# Refining a minibinder against a DUF2442 domain

The target is a DUF2442 domain-containing protein from Synechococcaceae, and the binder is a helical miniprotein of 88 residues.

Target sequence: MPLQLTALHLLEGTQIQVMFNDGRCAAVDLAPLLNGPVFRELQHPDAFRGCRLDPDLGTVVWPNGADLAPEAIYFQAFRDDPSLTQLFERWGYLPAGSTSATQR

Starting binder sequence: NNMTEKEIEKGLKKLEKFVTKAYKKFELNSGDVQLVIKKDLPGVSDENREKVVKKFIKFIFAGVGPREKTLKKGLKLLKKLVREALKN

Folding the sequences together gives this model.
């Protein structure tokens, strides 16, 4: 079953509260994910806060057409959960066969 | 207003290279793909570009298999959708 966001609420700054279709919830800071040319065009904090949940894509979208892969948000939210290390290795977010380093 | 086949092939190669690089870096997103199509495949209308990219990104974000297999299938879909959009 594809990973999807099922709920989205804005918090302070670039943080959002999300729920996934596996029942997990988290507050996650999206700042590390806002890379690439389209995010440069979101030049103001007000532009960031214009995001919404697109139920068709199952993820966060912005009015300028930016979006984020659900797996990227999931990794950002749960990267320190040791029960998910093998999943993240399989996805390619962590090197195979290595215990993930503690990250902030 | 119609692109020649040579121009289409060149634009599709640029699009494929961009998507491949962005996907491998975990940075692929709808907005960047739309910008590349607008620049390198200008024969695609704004309305069709949005529809093409949404279908493509939905396929990519729904992928549950190995990332390289998902990318390969996604690129085939993307090229098909772009060519269909250029015929209209």
């Amino acid at each position: 079953m594809p990973l999807q966001l099922t709920a989205l609420h804005l918090l302070e700054g670039t943080q959002i509260q999300v729920m996934f279709n596996d029942g997990r919830c988290a507050a996650v800071d999206l700042a590390p994910l806002l890379n690439g040319p389209v995010f440069r065009e979101l030049q103001h904090p007000d532009a960031f806060r214009g995001c919404r949940l697109d139920p068709d894509l199952g993820t966060v979208v912005w009015p300028n057409g930016a979006d984020l892969a659900p797996e990227a948000i999931y990794f950002q939210a749960f990267r320190d959960d040791p029960s998910l290390t093998q999943l993240f290795e399989r996805w390619g977010y962590l090197p195979a066969g290595s215990t993930s380093a503690t990250q902030r | 207003n119609n692109m020649t086949e040579k121009e289409i092939e060149k634009g599709l190669k640029k699009l494929e290279k961009f998507v491949t690089k962005a996907y491998k870096k975990f940075e692929l997103n709808s907005g960047d793909v739309q910008l590349v199509i607008k620049k390198d495949l200008p024969g695609v209308s704004d309305e069709n570009r949005e529809k093409v990219v949404k279908k493509f990104i939905k396929f990519i974000f729904a992928g549950v298999g190995p990332r390289e297999k998902t990318l390969k299938k996604g690129l085939k879909l993307l090229k098909k959708l772009v060519r269909e959009a250029l015929k209209n």

The site on the target consists largely of loops. It includes the N35 to V38 stretch, acidic D56 beside L57, the G65 to E71 segment containing D67, and an aromatic patch from W91 to Y93. All structures and binding outcomes here are predictions, with no experimental measurements behind them. Each round makes replacements in the running best, which changes only when a variant outperforms it.

## Round 1: D32W

Mutant D32W shows greatly diminished predicted binding. The binder's D32, in helix 2, rests against target P37 and V38 and hydrogen bonds to the V38 backbone. With tryptophan, the complex cannot be modelled reliably. A bulky ring probably fits poorly where a small acid meets the target's main chain.

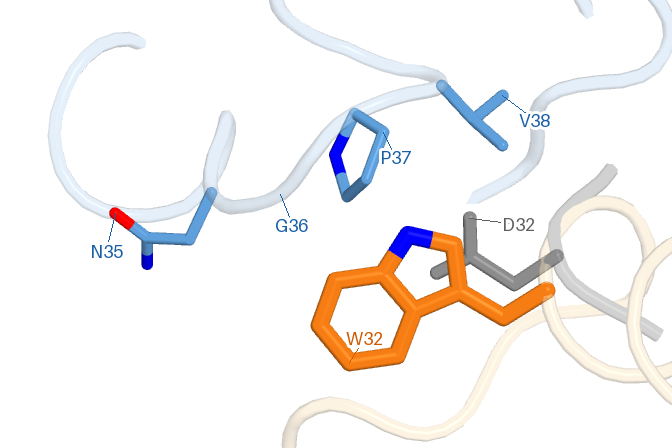
D32W near target N35 to V38, with the old side chain gray, the new one orange and target residues blue. Only one of the repeated predictions is pictured each time, with dashes for its possible hydrogen bonds; the text follows the consensus of the predictions, so the two can differ.

## Round 2: P66E

The predicted effect of P66E on binding, judged against the running best, is a large improvement. Neither residue at this loop position makes steady contact with the target, but nearby binder V64 leaves target P2 for E71 and W91. Removing proline's backbone constraint may let the loop settle differently. P66E is carried forward.

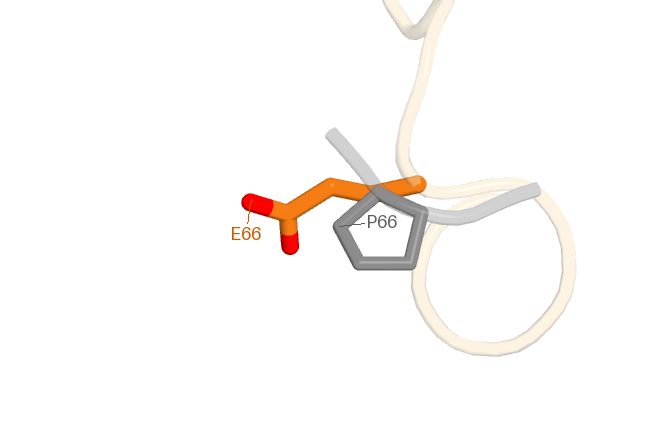
P66E, with no target residue close enough to be drawn.

## Round 3: N29L

With N29L, predicted binding goes down sharply. Binder N29 lies against target D67, in the loop leading into helix 2, and the leucine variant has no dependable placement. Leucine is similar in size but cannot hydrogen bond, which suggests that the amide helps shape this loop or suits its polar surroundings.

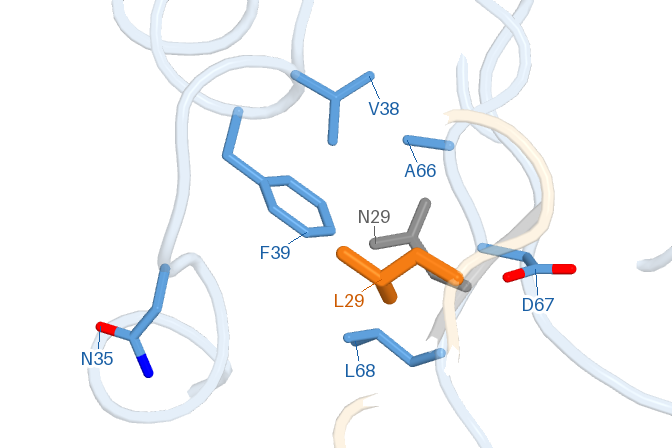
N29L near target V38, A66, D67 and L68.

## Round 4: F26R/S30R

Under F26R/S30R, predicted affinity goes down steeply. Binder F26, in a loop, lies against target G92 and Y93. Arginine there still touches Y93 and hydrogen bonds to it and to the W91 and G92 backbone.

In helix 2, binder S30 hydrogen bonds to target D67 through both side chain and backbone. Arginine keeps the backbone bond, forms a salt bridge with D67 and reaches L57 and G65, while binder L35 loses target V38. The added contacts may not repay the cost of confining long, charged side chains, though neither replacement can be singled out.

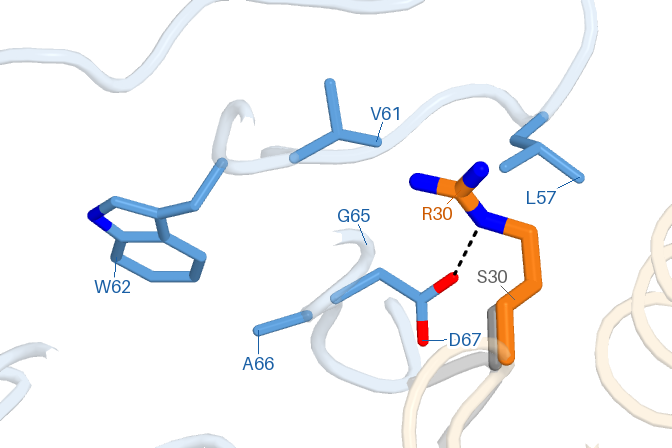
S30R near target L57, G65 and D67.

## Round 5: R67D

Mutant R67D has much weaker predicted binding. The binder's R67, in helix 4, only grazes target E71 and W91, and aspartate grazes R90 and W91 instead. Such light contacts explain little, although turning a positive charge negative near target E71 may be unfavorable.

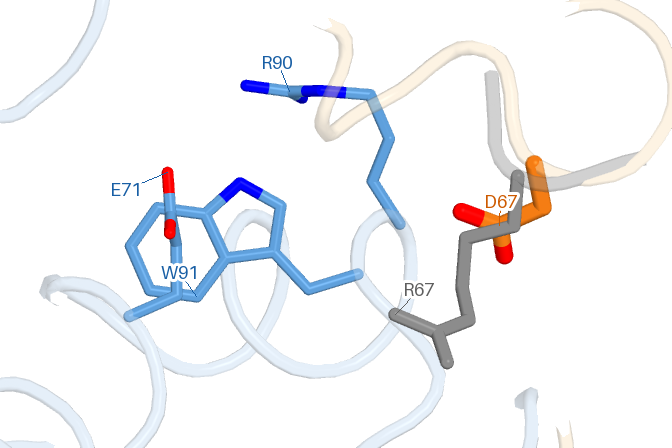
Binder R67D near target E71, R90 and W91.

## Round 6: S30K

The computed effect of S30K is a large reduction in binding. Lysine might seem a natural partner for target D67, yet serine's hydrogen bonds give way to a complex with no reliable arrangement. The position seems to need short-range hydrogen bonding more than an opposite charge on a long chain.

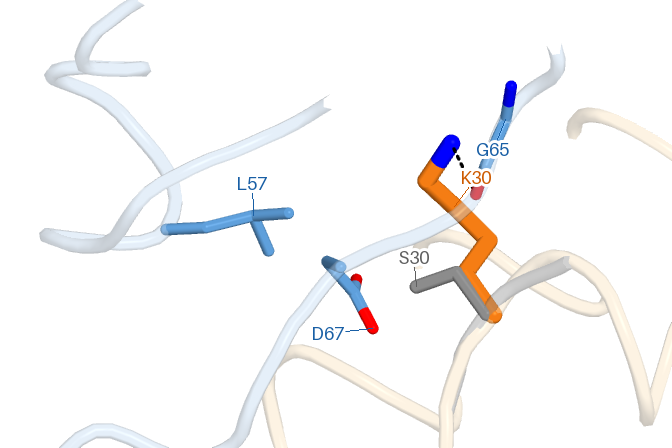
S30K near target L57, G65 and D67.

## Round 7: N29L/K58M

With N29L/K58M, binding is expected to fall far below the running best. Beforehand, binder N29 touches target D67, while K58 in helix 3 brushes target D56 and L57. Afterwards, the binder cannot be placed with confidence. N29L does this alone, so the round says little about removing the lysine's charge.

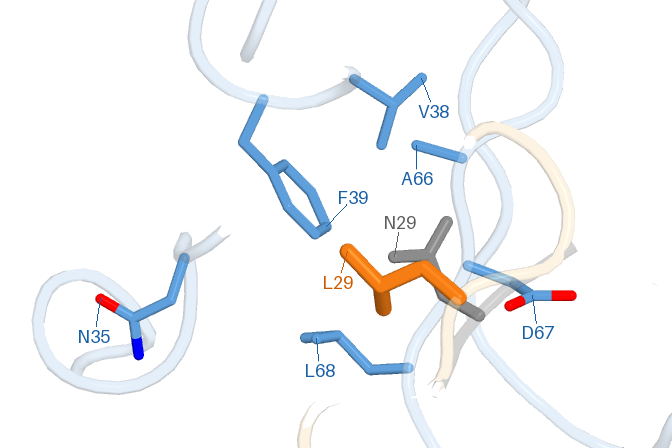
N29L near target V38, A66 and D67, with the variant laid onto the earlier design's pose.

## Round 8: N29D

Under N29D, modelled affinity drops heavily, and the binding geometry becomes uncertain. Aspartate keeps asparagine's shape but would put a negative charge beside target D67. Together with the leucine result, this points to a preference for a polar but neutral side chain.

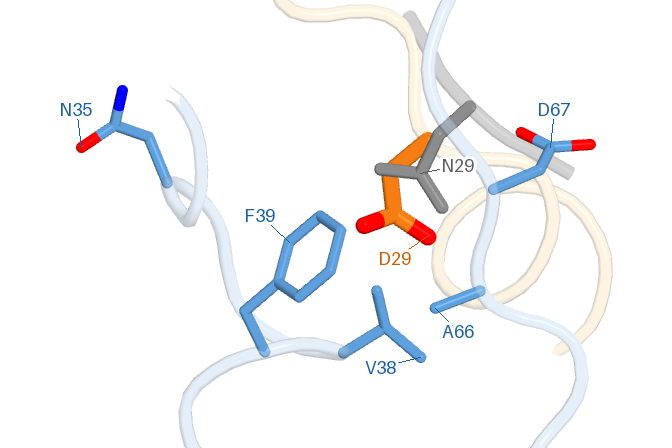
N29D near target V38, A66 and D67, with the variant laid onto the earlier design's pose.

## Round 9: G31F/D32L

Mutant G31F/D32L shows severely diminished predicted binding, with no trustworthy docking arrangement. Binder G31, in helix 2, forms a backbone-to-backbone hydrogen bond with target G65, an approach that probably leaves no room for a ring. Leucine also cannot make D32's bond to the target V38 backbone. Either replacement could be responsible.

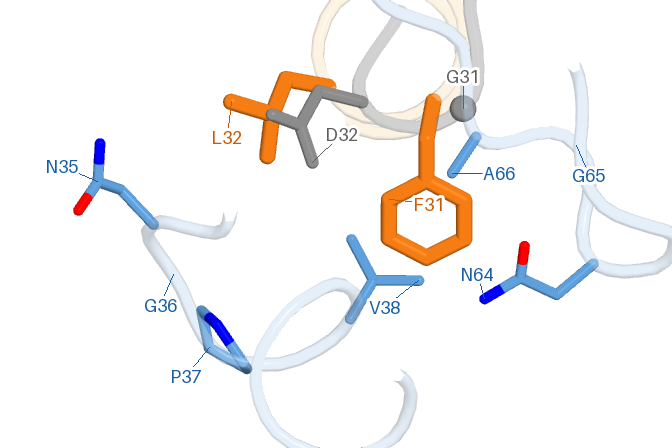
G31F/D32L near target P37, V38, G65 and A66.

## Round 10: F61R

The predicted effect of F61R on binding is an improvement. Binder F61, in helix 3, covers target T59 and D67 through P70. Arginine retains A69 and forms a salt bridge with D67. Elsewhere, binder K58 settles against target L57, and binder N29 leaves D67. Pairing with the acid appears to be worth more than the ring's broader coverage, and F61R joins the running best.

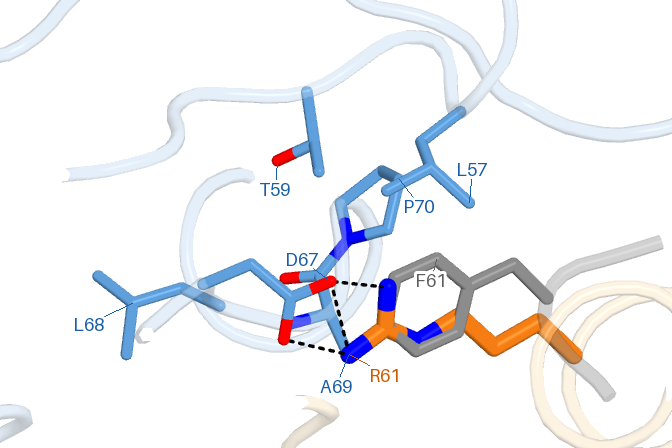
F61R near target T59, D67, A69 and P70.

## Round 11: L35S

With L35S, predicted binding stays about level. Binder L35, in helix 2, touches target V38, whereas the smaller, polar serine makes no steady contact. This hydrophobic contact apparently contributes little. With nothing gained, leucine stays.

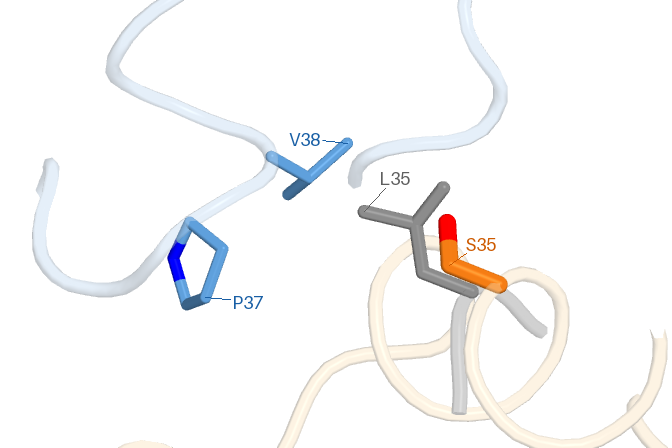
Binder L35S near target P37 and V38.

## Round 12: F26L/D32E

Under F26L/D32E, predicted affinity holds steady. Leucine keeps target Y93 but loses G92. Glutamate keeps target P37 and V38 but loses G36 and the hydrogen bond to the V38 backbone. Binder K58 gains target D56, while binder E27 loses target N35. Keeping one position hydrophobic and the other acidic may suffice, even without that bond. The pair is not adopted.

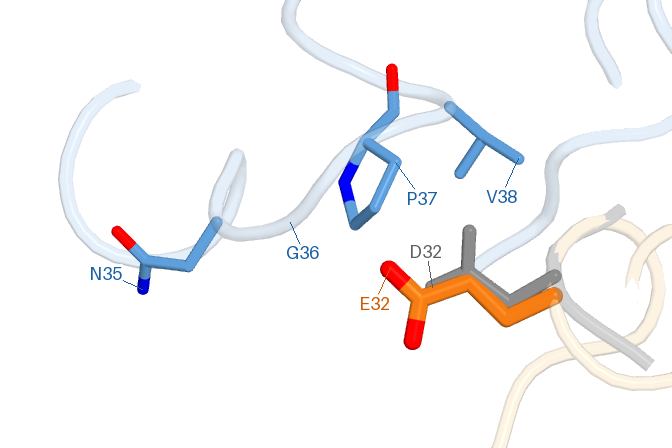
D32E near target G36, P37 and V38.

## Round 13: S30N

Mutant S30N has essentially preserved predicted binding. Asparagine keeps the binder's backbone bond to target D67 and trades serine's side-chain bond for one to the target G65 backbone. Unlike lysine, it is compact and neutral, which probably suits this close approach. The running best retains serine.

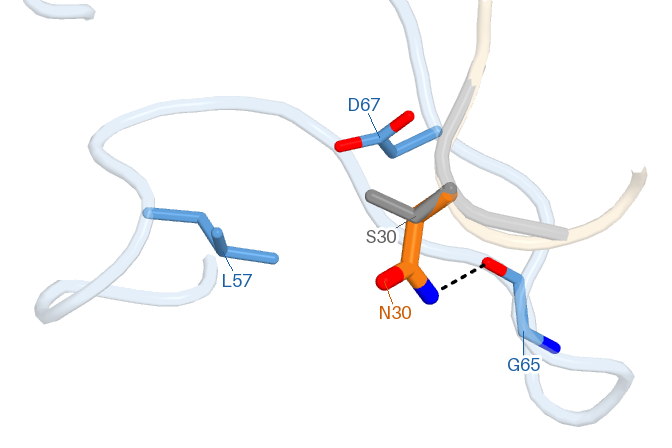
S30N near target L57, G65 and D67.

## Round 14: N1Q/G31A

The modelled effect of N1Q/G31A is a large reduction in binding. Neither residue at the binder's N terminus has steady target contact. Alanine at 31 touches target V38 and G65, but glycine's backbone bond to G65 disappears. Binder D32 loses target P37 and its bond to V38, and binder K58 loses target L57. Even a methyl group may wedge the backbones apart, although G31A is not tested alone.

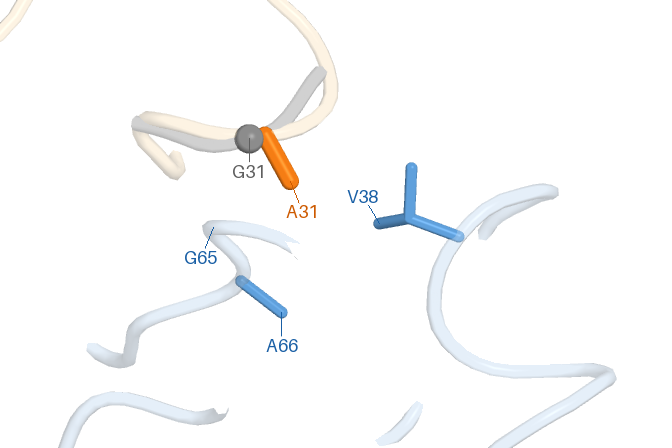
G31A near target V38, G65 and A66.

## Round 15: Y23H/K54H

With Y23H/K54H, predicted binding goes up. Binder position 23, in helix 1, has no steady target contact before or after. In helix 3, histidine exchanges K54's salt bridge with target D56 for a hydrogen bond and still touches L57. Its more rigid side chain may fit there at less cost, but an indirect contribution from Y23H cannot be excluded. Both are carried forward.

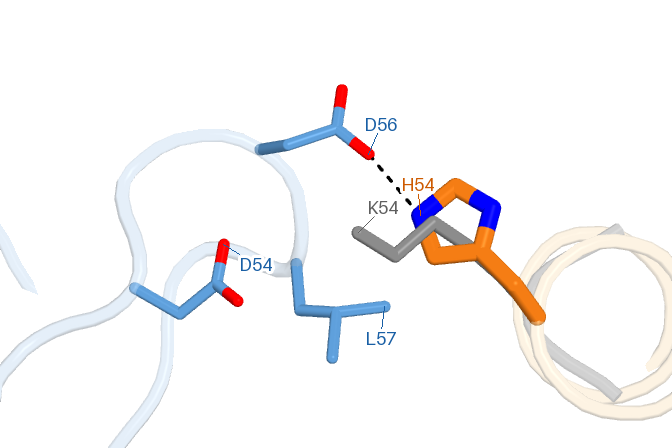
Binder K54H near target D54, D56 and L57.

## Round 16: F26P

Under F26P, computed affinity falls sharply. Proline touches target Y93 but loses G92. Binder N29, S30 and R67 gain hydrogen bonds to the backbone of target D67, G65 and W91, respectively, while binder E27 loses N35 and D32 loses G36. The leucine variant also loses G92 without a predicted penalty, so proline's constraint on the loop is the likelier cause.

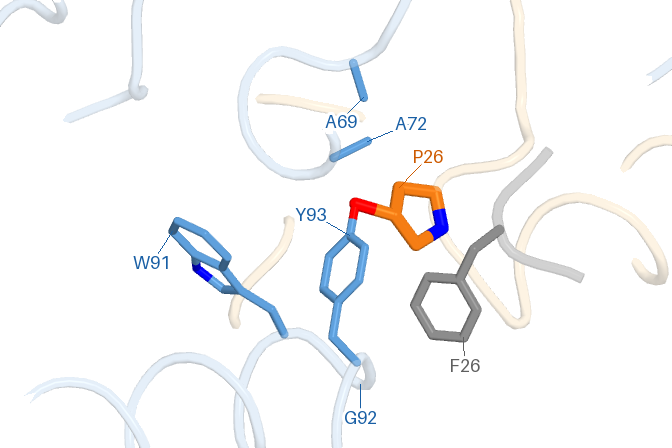
F26P near target W91, G92 and Y93.

## Round 17: R61F

Mutant R61F shows strongly diminished predicted binding. Phenylalanine again covers target T59 and D67 through P70, but the salt bridge to D67 is gone. Binder N29 and K58 gain target D67 and D56, respectively, and binder D32 loses G36. This reversal supports the reading that charge pairing matters more here than coverage, and arginine stays.

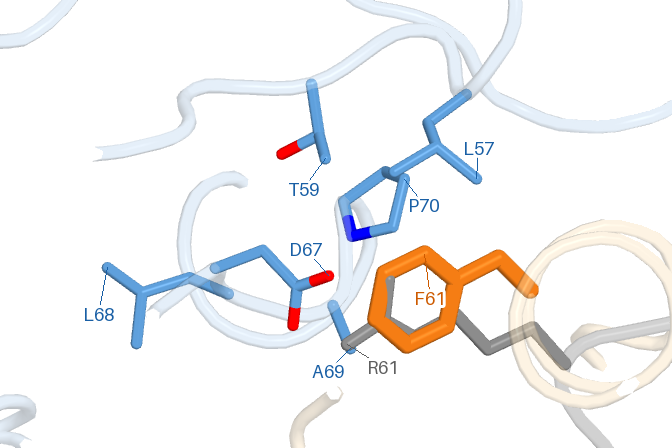
R61F near target T59, D67, A69 and P70.

## The resulting design

The overall best comes from round 15 and carries Y23H/K54H/F61R/P66E. It is predicted to bind far better than the start, with a confidently modelled interface.

Final binder sequence: NNMTEKEIEKGLKKLEKFVTKAHKKFELNSGDVQLVIKKDLPGVSDENREKVVHKFIKFIRAGVGEREKTLKKGLKLLKKLVREALKN

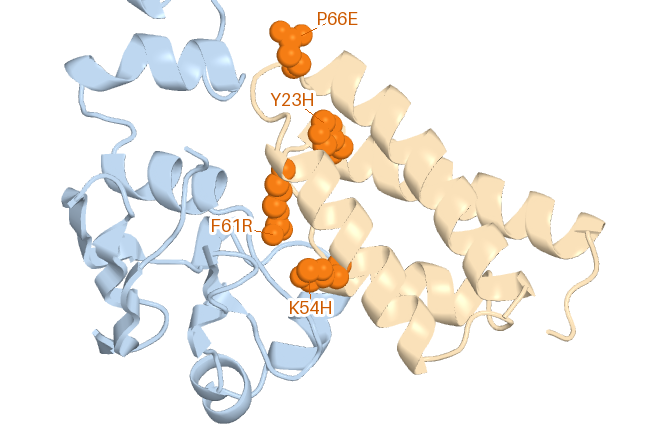
The whole final complex, with the target pale blue, the binder pale orange and side chains that differ from the start as orange spheres.

## What the target wants from a binder

The predictions favor a compact, polar start to helix 2, held close to target G65, D67 and V38. In the binder, that means asparagine at 29, serine or asparagine at 30, probably glycine at 31, and an acid at 32. Leucine or aspartate at 29, lysine at 30 and tryptophan at 32 are best avoided.

Along helix 3, the models favor polar partners for the target's acids: binder R61 for D67, and H54 and K58 for D56, with the caveat that H54 is tested only alongside H23. At 61, the salt bridge appears preferable to a broad aromatic contact.

At the target's aromatic patch, the predictions favor phenylalanine or perhaps leucine, but not proline, at binder 26 against Y93. They also favor glutamate over proline at binder 66, which brings V64 against target E71 and W91, and arginine over aspartate at binder 67. Binder 35, by contrast, tolerates losing its hydrophobic contact.